# Substitutions in a minibinder against a Rhodospirillales PAS domain-containing protein

A tryptophan, its broad indole ring offering a surface for nonpolar packing, marked the site addressed on this PAS domain-containing protein from Rhodospirillales. Nearby lay a strand glutamate, a loop bearing valine and threonine, and a helical stretch with arginine, glutamate, tyrosine and asparagine. All structures and outcomes described here were computed, and none was measured.

Target sequence: MPKPAASLNLNELNSPRIHRLHGYWQHQRDKRGGQLPRRGDIAPDQIRDLLPNIMIVDVERDPMRFRYRLVGTRVVEYNGVEFTGRYLGEIGWPEEQDLIDSYAFVANSRQPFFGLLAWELVTGAVGRCEFARLPLSEDGEAVTQILAMEDYDFPQLDATPSGVGTTR

Starting 84-residue minibinder: MSEDEELTEEIRENLRKYDQELHIFFRQKGISYEQLGEVGLIMLEILFEKIKKGEITIPDDDEELLELLKKAALEAIEEFRKQQ

Predicted structure:
């Protein structure tokens, strides 16, 4: 799968689910005086309807690696494979290096990353996935986990996709 | 427009109705994102030939249609793998 060349701004995304998750994450951050939320600040009951689209990714260091702690059921369904417990880079996806780079960006910059992926569907139409990666930190300094979302079920008009995503 | 072109477009319209279900189905069978376009063309060809030969018809019922499409999808996967 070709990968986005660059990040998008949140206001360029159409997914209501991503907007809700970001709003929730920002609210938790605001409650901590602007420090990144801890994993424990993320209450599943407050975002229960978003959980099928959510992933939790552990950030390991020395060396830096990313391991899926939790993969939501819609993500598993849409991708056709369960990858909880696997390391990014060891799953075998063609897009894995771009994914590693974006997760590394979040871990190093402590900033959210948003984007769009597009591909040709079996029907000849364009499939689209909007995504978000939001940093979490236990001590307010090092990113220890990344709260991620992929959404496949947002309104798409009949336009060919535009933006930084790649299509074939 | 020729009768063949009309049939092809009718098939494509029915495929588009179930684009997410077919995507998930192919992904669950191990077809990569890069392979979806090619397998989709094989599937279209299979449906076209069967309809032209009178072996199947496109049903009006949504559930019957989706089952027909999944059957054609399995045949397309099998044919695709022979070509690999």
């Amino acid at each position: 799968m070709p990968k986005p060349a660059a990040s998008l701004n949140l206001n360029e995304l159409n997914s209501p689910r991503i907007h809700r998750l970001h709003g929730y994450w920002q609210h938790q951050r605001d409650k901590r005086g602007g420090q990144l939320p801890r994993r424990g600040d993320i209450a599943p009951d407050q975002i229960r309807d978003l959980l099928p689209n959510i992933m939790i990714v552990d950030v390991e260091r020395d060396p830096m690696r990313f391991r899926y702690r939790l993969v939501g059921t819609r993500v598993v369904e849409y991708n056709g494979v369960e990858f909880t417990g696997r390391y990014l880079g060891e799953i075998g996806w063609p897009e894995e290096q771009d994914l590693i780079d974006s997760y590394a960006f979040v871990a190093n910059s402590r900033q959210p990353f948003f984007g769009l992926l597009a591909w040709e569907l079996v029907t000849g139409a364009v499939g689209r996935c909007e995504f978000a990666r939001l940093p979490l930190s236990e001590d307010g300094e090092a990113v220890t986990q990344i709260l991620a979302m992929e959404d496949y079920d947002f309104p798409q008009l009949d336009a060919t996709p535009s933006g930084v995503g790649t299509t074939r | 427009m020729s009768e063949d072109e009309e049939l092809t477009e009718e098939i494509r319209e029915n495929l588009r109705k179930y684009d997410q279900e077919l995507h998930i189905f192919f992904r669950q069978k191990g077809i990569s994102y890069e392979q979806l376009g090619e397998v989709g063309l094989i599937m279209l060809e299979i449906l076209f030939e069967k309809i032209k030969k009178g072996e199947i018809t496109i049903p009006d019922d949504d559930e019957e249609l989706l089952e027909l499409l999944k059957k054609a999808a399995l045949e397309a996967i099998e044919e695709f793998r022979k070509q690999q």

The binder met the target through its first two helices. Each round was compared with the parent sequence, meaning the best design up to that point.

## Tyr33→Ile + Glu34→Phe + Gly40→Met

Swapping in these three helix 2 substitutions left a weaker predicted binder. Tyr33 had hydrogen-bonded to the target's Asn79 and packed against Trp119, Glu34 had rested on Pro94, and Gly40 had grazed Val122. The variant could not be placed reliably, and no single substitution could be blamed.

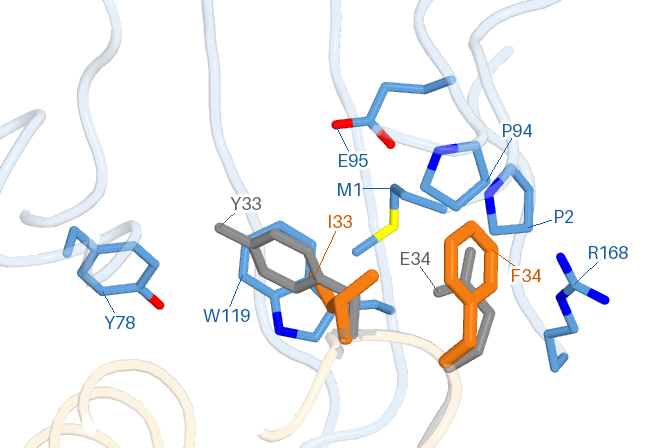
Tyr33→Ile and Glu34→Phe are overlaid on the parent pose near Pro94 and Trp119, with old side chains gray, new ones orange and target residues blue. These views use one predicted model apiece and draw its polar contacts as dashes; the text follows the consensus of the predictions, so the two can differ.

## Leu15→Val

Leu15→Val was predicted to impair binding. The helix 1 leucine had packed against the target's Thr123, whereas the variant's pose was uncertain. Valine is shorter and less suited to helices, and either property may have mattered.

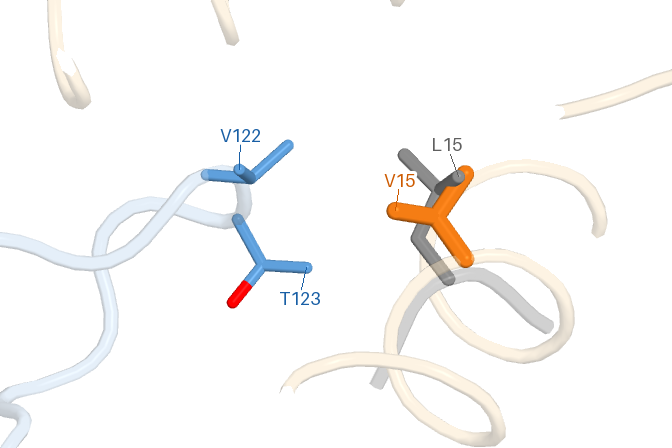
Leu15→Val is shown beside the target's Val122 and Thr123.

## Asp19→Gln

Once Asp19→Gln was made, the binder was predicted to grip more loosely than the parent sequence. The helix 1 aspartate had lain against the target's Leu121 and Thr123. With no dependable pose for the longer, neutral glutamine, the contacts offered no explanation.

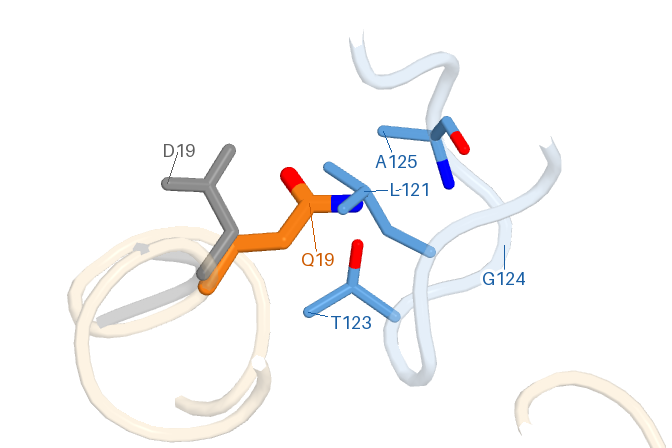
Asp19→Gln is overlaid on the parent pose near the target's Leu121 and Thr123.

## Gln20→Glu + Tyr33→Leu + Glu34→Gln

These substitutions brought a predicted enhancement of binding, and all three entered the parent sequence. In helix 1, Gln20 had hydrogen-bonded to the target's Arg74, Asp153 and the Tyr152 backbone. Glu20 instead formed a salt bridge with Arg74, although it lay near the like charges of Glu77 and Asp153. Leu33 kept the packing on Trp119 without tyrosine's bond to Asn79, and Gln34 left Pro94 to brush Glu95.

Elsewhere, the binder's Arg16 settled against Thr123, Arg27 gained a hydrogen bond to the Asn79 side chain, and Gly37 bonded backbone to backbone with Glu120. Leu15 lost Thr123, while Asp19 and His23 lost Leu121. The salt bridge was a plausible contributor, but the gain belonged to the set.

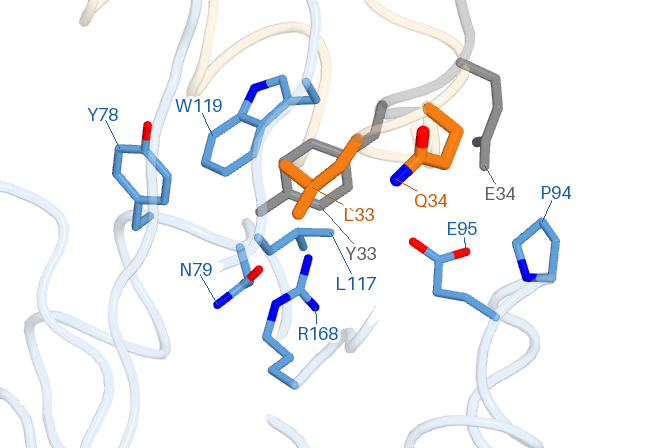
Tyr33→Leu and Glu34→Gln are shown near the target's Asn79, Pro94, Glu95 and Trp119.

## Glu20→Trp + Leu33→Phe + Leu36→Pro

With these substitutions, the design became a much weaker predicted binder and had no reliable pose. Tryptophan could not replace Glu20's charge pairing with the target's Arg74, and phenylalanine added bulk where Leu33 had met Trp119. Proline, replacing a leucine that packed on Val122, may also have distorted helix 2.

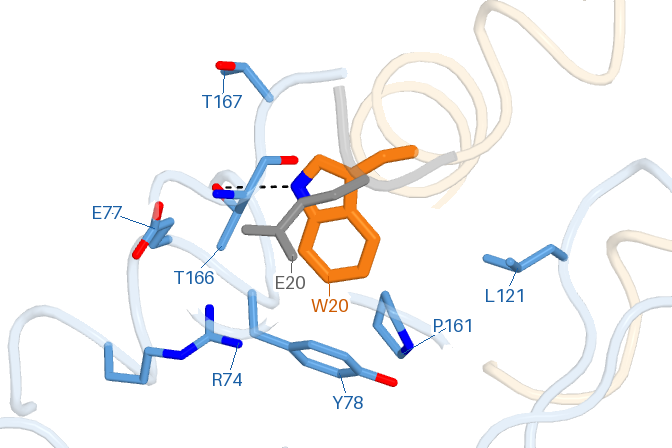
Glu20→Trp is shown among the target's Arg74, Glu77 and Tyr78.

## Phe26→Ala

Swapping in Phe26→Ala left a far weaker predicted binder, with no settled position on the target. The helix 1 phenylalanine had packed against the target's Val122. A methyl group presumably could not supply the nonpolar surface of the ring.

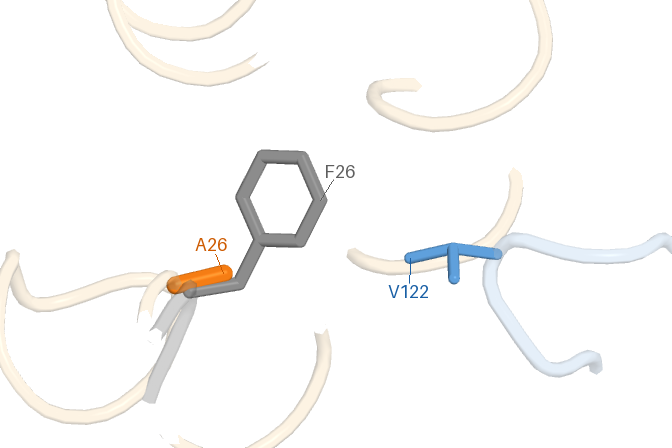
Phe26→Ala is overlaid on the parent pose beside the target's Val122.

## Asp19→Gln

Asp19→Gln, now applied to the revised parent sequence, was predicted to improve binding greatly and was carried forward. Asp19 had by then touched only the target's Thr123. Gln19 packed against both Leu121 and Thr123 and hydrogen-bonded to the latter, while the binder's Arg27 gained a bond to the Tyr78 backbone.

Glutamine's extra reach and neutral amide seemed to suit this partly nonpolar patch. Since the same substitution had been unfavorable in the starting design, its value evidently depended on the three intervening changes.

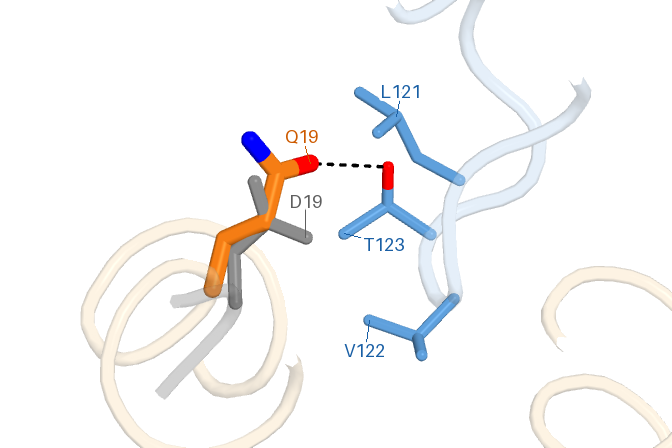
Asp19→Gln is shown against the target's Leu121, Val122 and Thr123.

## Glu20→Leu + Gly37→Ala

Once this pair was in place, the modelled grip was far looser than that of the parent sequence, and the pose was uncertain. Leucine removed the charge that had paired with the target's Arg74. Alanine added a methyl group where the helix 2 backbone had bonded to Glu120, possibly crowding that close approach.

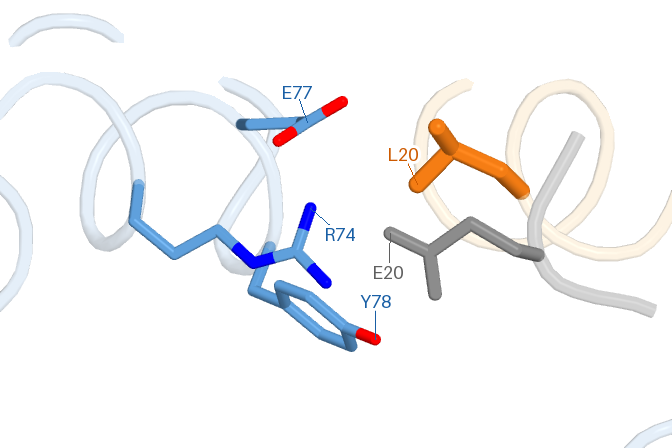
Glu20→Leu is shown near the target's Arg74, Glu77 and Tyr78.

## Glu20→Leu + Leu33→Gln

What followed from this pair was a large predicted impairment. Leu20 packed against the target's Tyr78 but made no salt bridge with Arg74, and Gln33 still lay on Trp119, now with a polar side chain. New packing and relief of the like charge near Asp153 apparently did not offset the losses. Every variant that replaced Glu20 fared badly, although each also carried other substitutions.

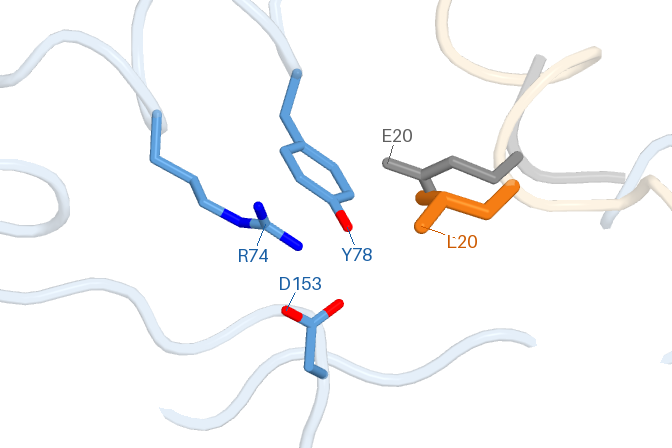
Glu20→Leu is shown with the target's Arg74, Tyr78 and Asp153.

## Arg12→Lys + Arg27→Ile + Gly37→Gln

With these three introduced, the design was expected to bind much more weakly and could not be positioned with confidence. In helix 1, Arg12 had hydrogen-bonded to the backbone of the target's Thr123. Arg27 had bonded to the Tyr78 and Asn79 backbones and to the Asn79 side chain, which isoleucine's side chain cannot do. Glutamine also added bulk at Gly37's contact with Glu120.

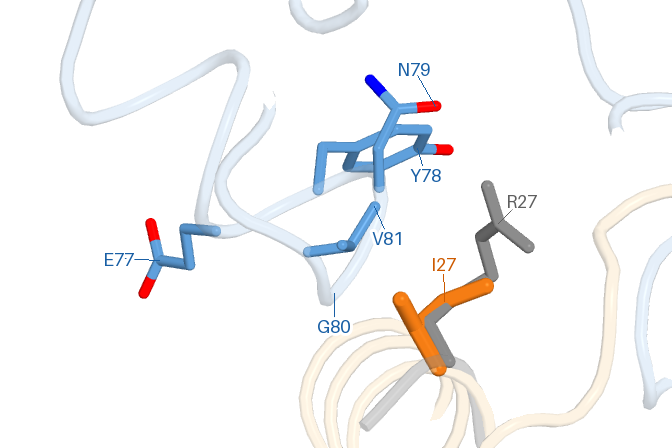
Arg27→Ile is overlaid on the parent pose near the target's Tyr78, Asn79 and Gly80.

## Arg12→Lys

Swapping in Arg12→Lys alone left a much weaker predicted binder, again without a trustworthy pose. Lysine kept the charge, so the reach and hydrogen-bonding geometry of arginine toward the target's Thr123 backbone may have been what counted. This substitution could by itself have explained the preceding round, leaving the costs at positions 27 and 37 unresolved.

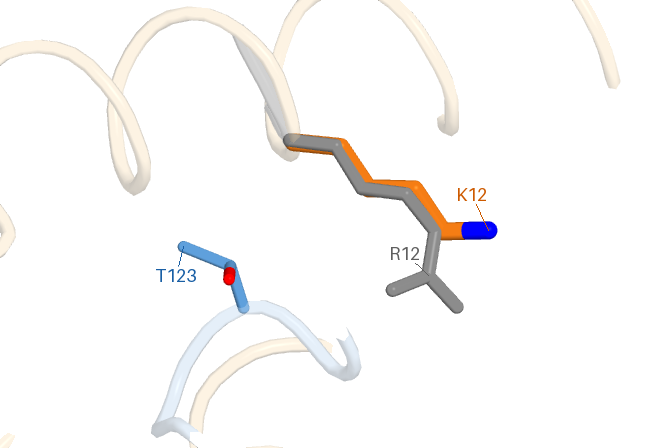
Arg12→Lys is overlaid on the parent pose beside the target's Thr123.

## Arg16→Phe + Leu36→Ile

This pair was predicted to impair binding severely, and no clear pose emerged. Arg16 of helix 1 had packed on the target's Thr123, and Leu36 on Val122. A rigid ring in place of a flexible charged chain, or isoleucine's branching near the backbone, may have fitted this loop poorly.

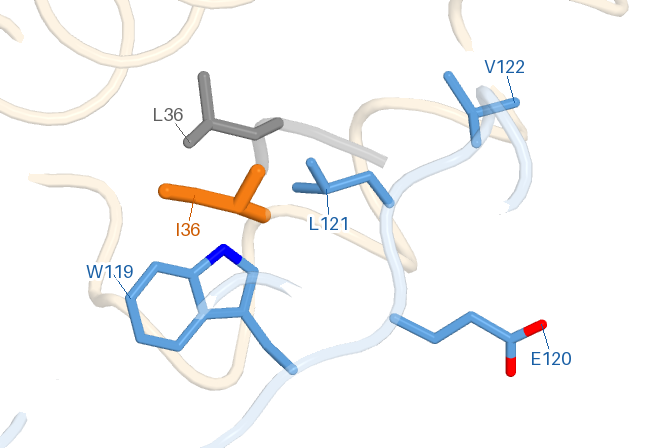
Leu36→Ile is shown near the target's Trp119, Leu121 and Val122.

## Leu36→Phe + Gly40→Ala

Once both were made, the binder was predicted to hold the target far more loosely than the parent sequence. Leu36 had packed against the target's Val122, which Gly40 only skimmed. Enlarging both may have crowded the valine, though the pose was too uncertain to show this.

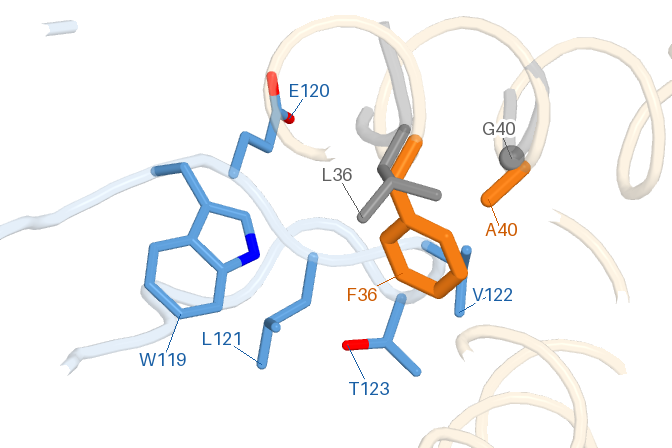
Leu36→Phe and Gly40→Ala are overlaid on the parent pose near the target's Leu121, Val122 and Thr123.

## Leu65→Phe

The computed consequence of Leu65→Phe was a large impairment, with no reliable pose. Leu65 lay in helix 3 and made no persistent contact with the target, so the contacts did not explain the result. The larger ring may have disturbed the binder's own packing.

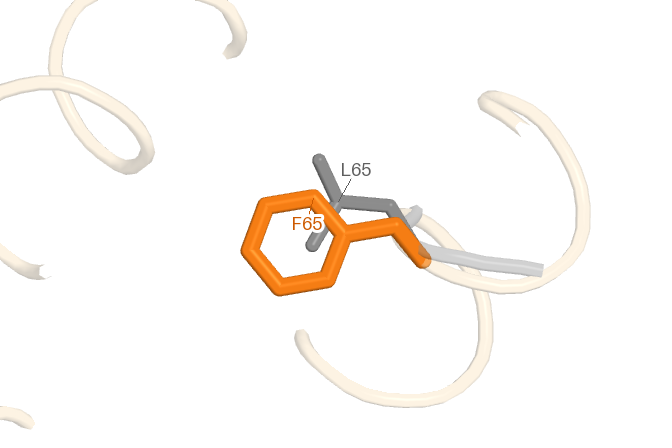
Leu65→Phe is overlaid on the parent pose, with no target residue close enough to be drawn.

## Gln19→Asp + His23→Phe

With this pair introduced, the design became a far weaker predicted binder of uncertain placement. Aspartate reversed the favorable substitution beside the target's Leu121 and Thr123. His23 of helix 1 had packed on Tyr78 and hydrogen-bonded to its backbone, a bond unavailable to a phenyl ring. The reversion alone might have sufficed for the loss.

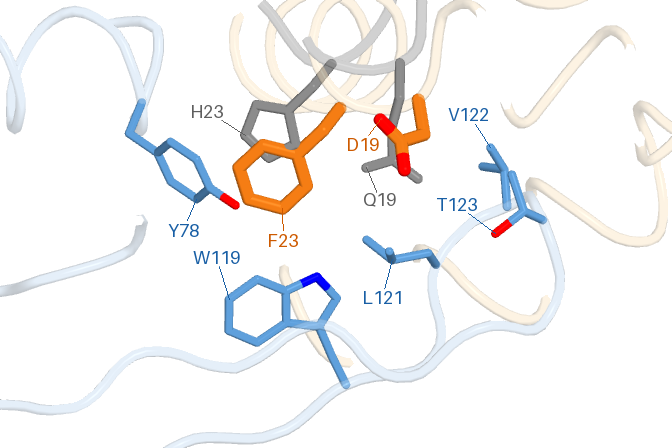
Gln19→Asp and His23→Phe are shown near the target's Tyr78, Trp119, Leu121 and Thr123.

## Gln34→Ser + Leu41→Arg

Swapping in this helix 2 pair gave a stronger predicted binder, and both substitutions were kept. Ser34 gave up glutamine's glancing contacts with the target's Pro94 and Glu95. Leu41 had made no lasting contact, whereas Arg41 formed a salt bridge with Glu120. That charge pair was the likelier source of the gain, although neither substitution was tested alone.

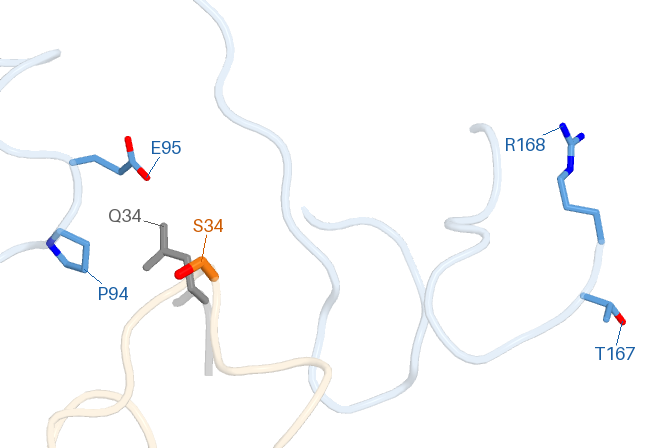
Gln34→Ser is shown near the target's Pro94 and Glu95.

## The resulting design and the preferences of the site

The best design differed from the start by Asp19→Gln + Gln20→Glu + Tyr33→Leu + Glu34→Ser + Leu41→Arg. It was predicted to bind far better, through a confidently modelled interface.

Final sequence: MSEDEELTEEIRENLRKYQEELHIFFRQKGISLSQLGEVGRIMLEILFEKIKKGEITIPDDDEELLELLKKAALEAIEEFRKQQ

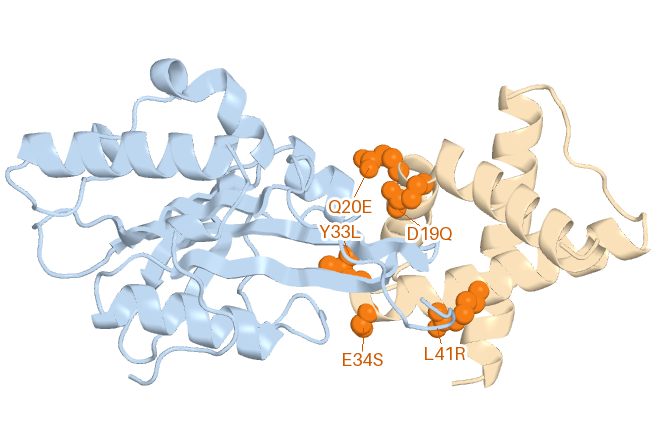
The whole final complex is shown with the target pale blue, the binder pale orange and the side chains that differ from the start as orange spheres.

The predictions favored nonpolar packing supported by complementary charges. The binder's Phe26 and Leu36 lay on the target's Val122 and Leu33 on Trp119, while an acid at position 20 paired with Arg74 and a base at position 41 with Glu120. Gly37 sat where the two backbones bonded. Hydrogen-bonding side chains, His23 and Arg27, faced Tyr78 and Asn79. Near Thr123, the favored residues were Arg12, Arg16 and, once positions 20, 33 and 34 had changed, Gln19, although the hydrogen bonds from positions 12 and 19 were not seen in the final model.

Single substitutions argued against shrinking Phe26, exchanging Arg12 for lysine, enlarging Leu65 and, in the starting design, shortening Leu15. Combined substitutions argued less directly against a nonpolar residue at position 20, reshaping Leu36, adding bulk at Gly37 or Gly40, and removing the polar groups of His23 or Arg27.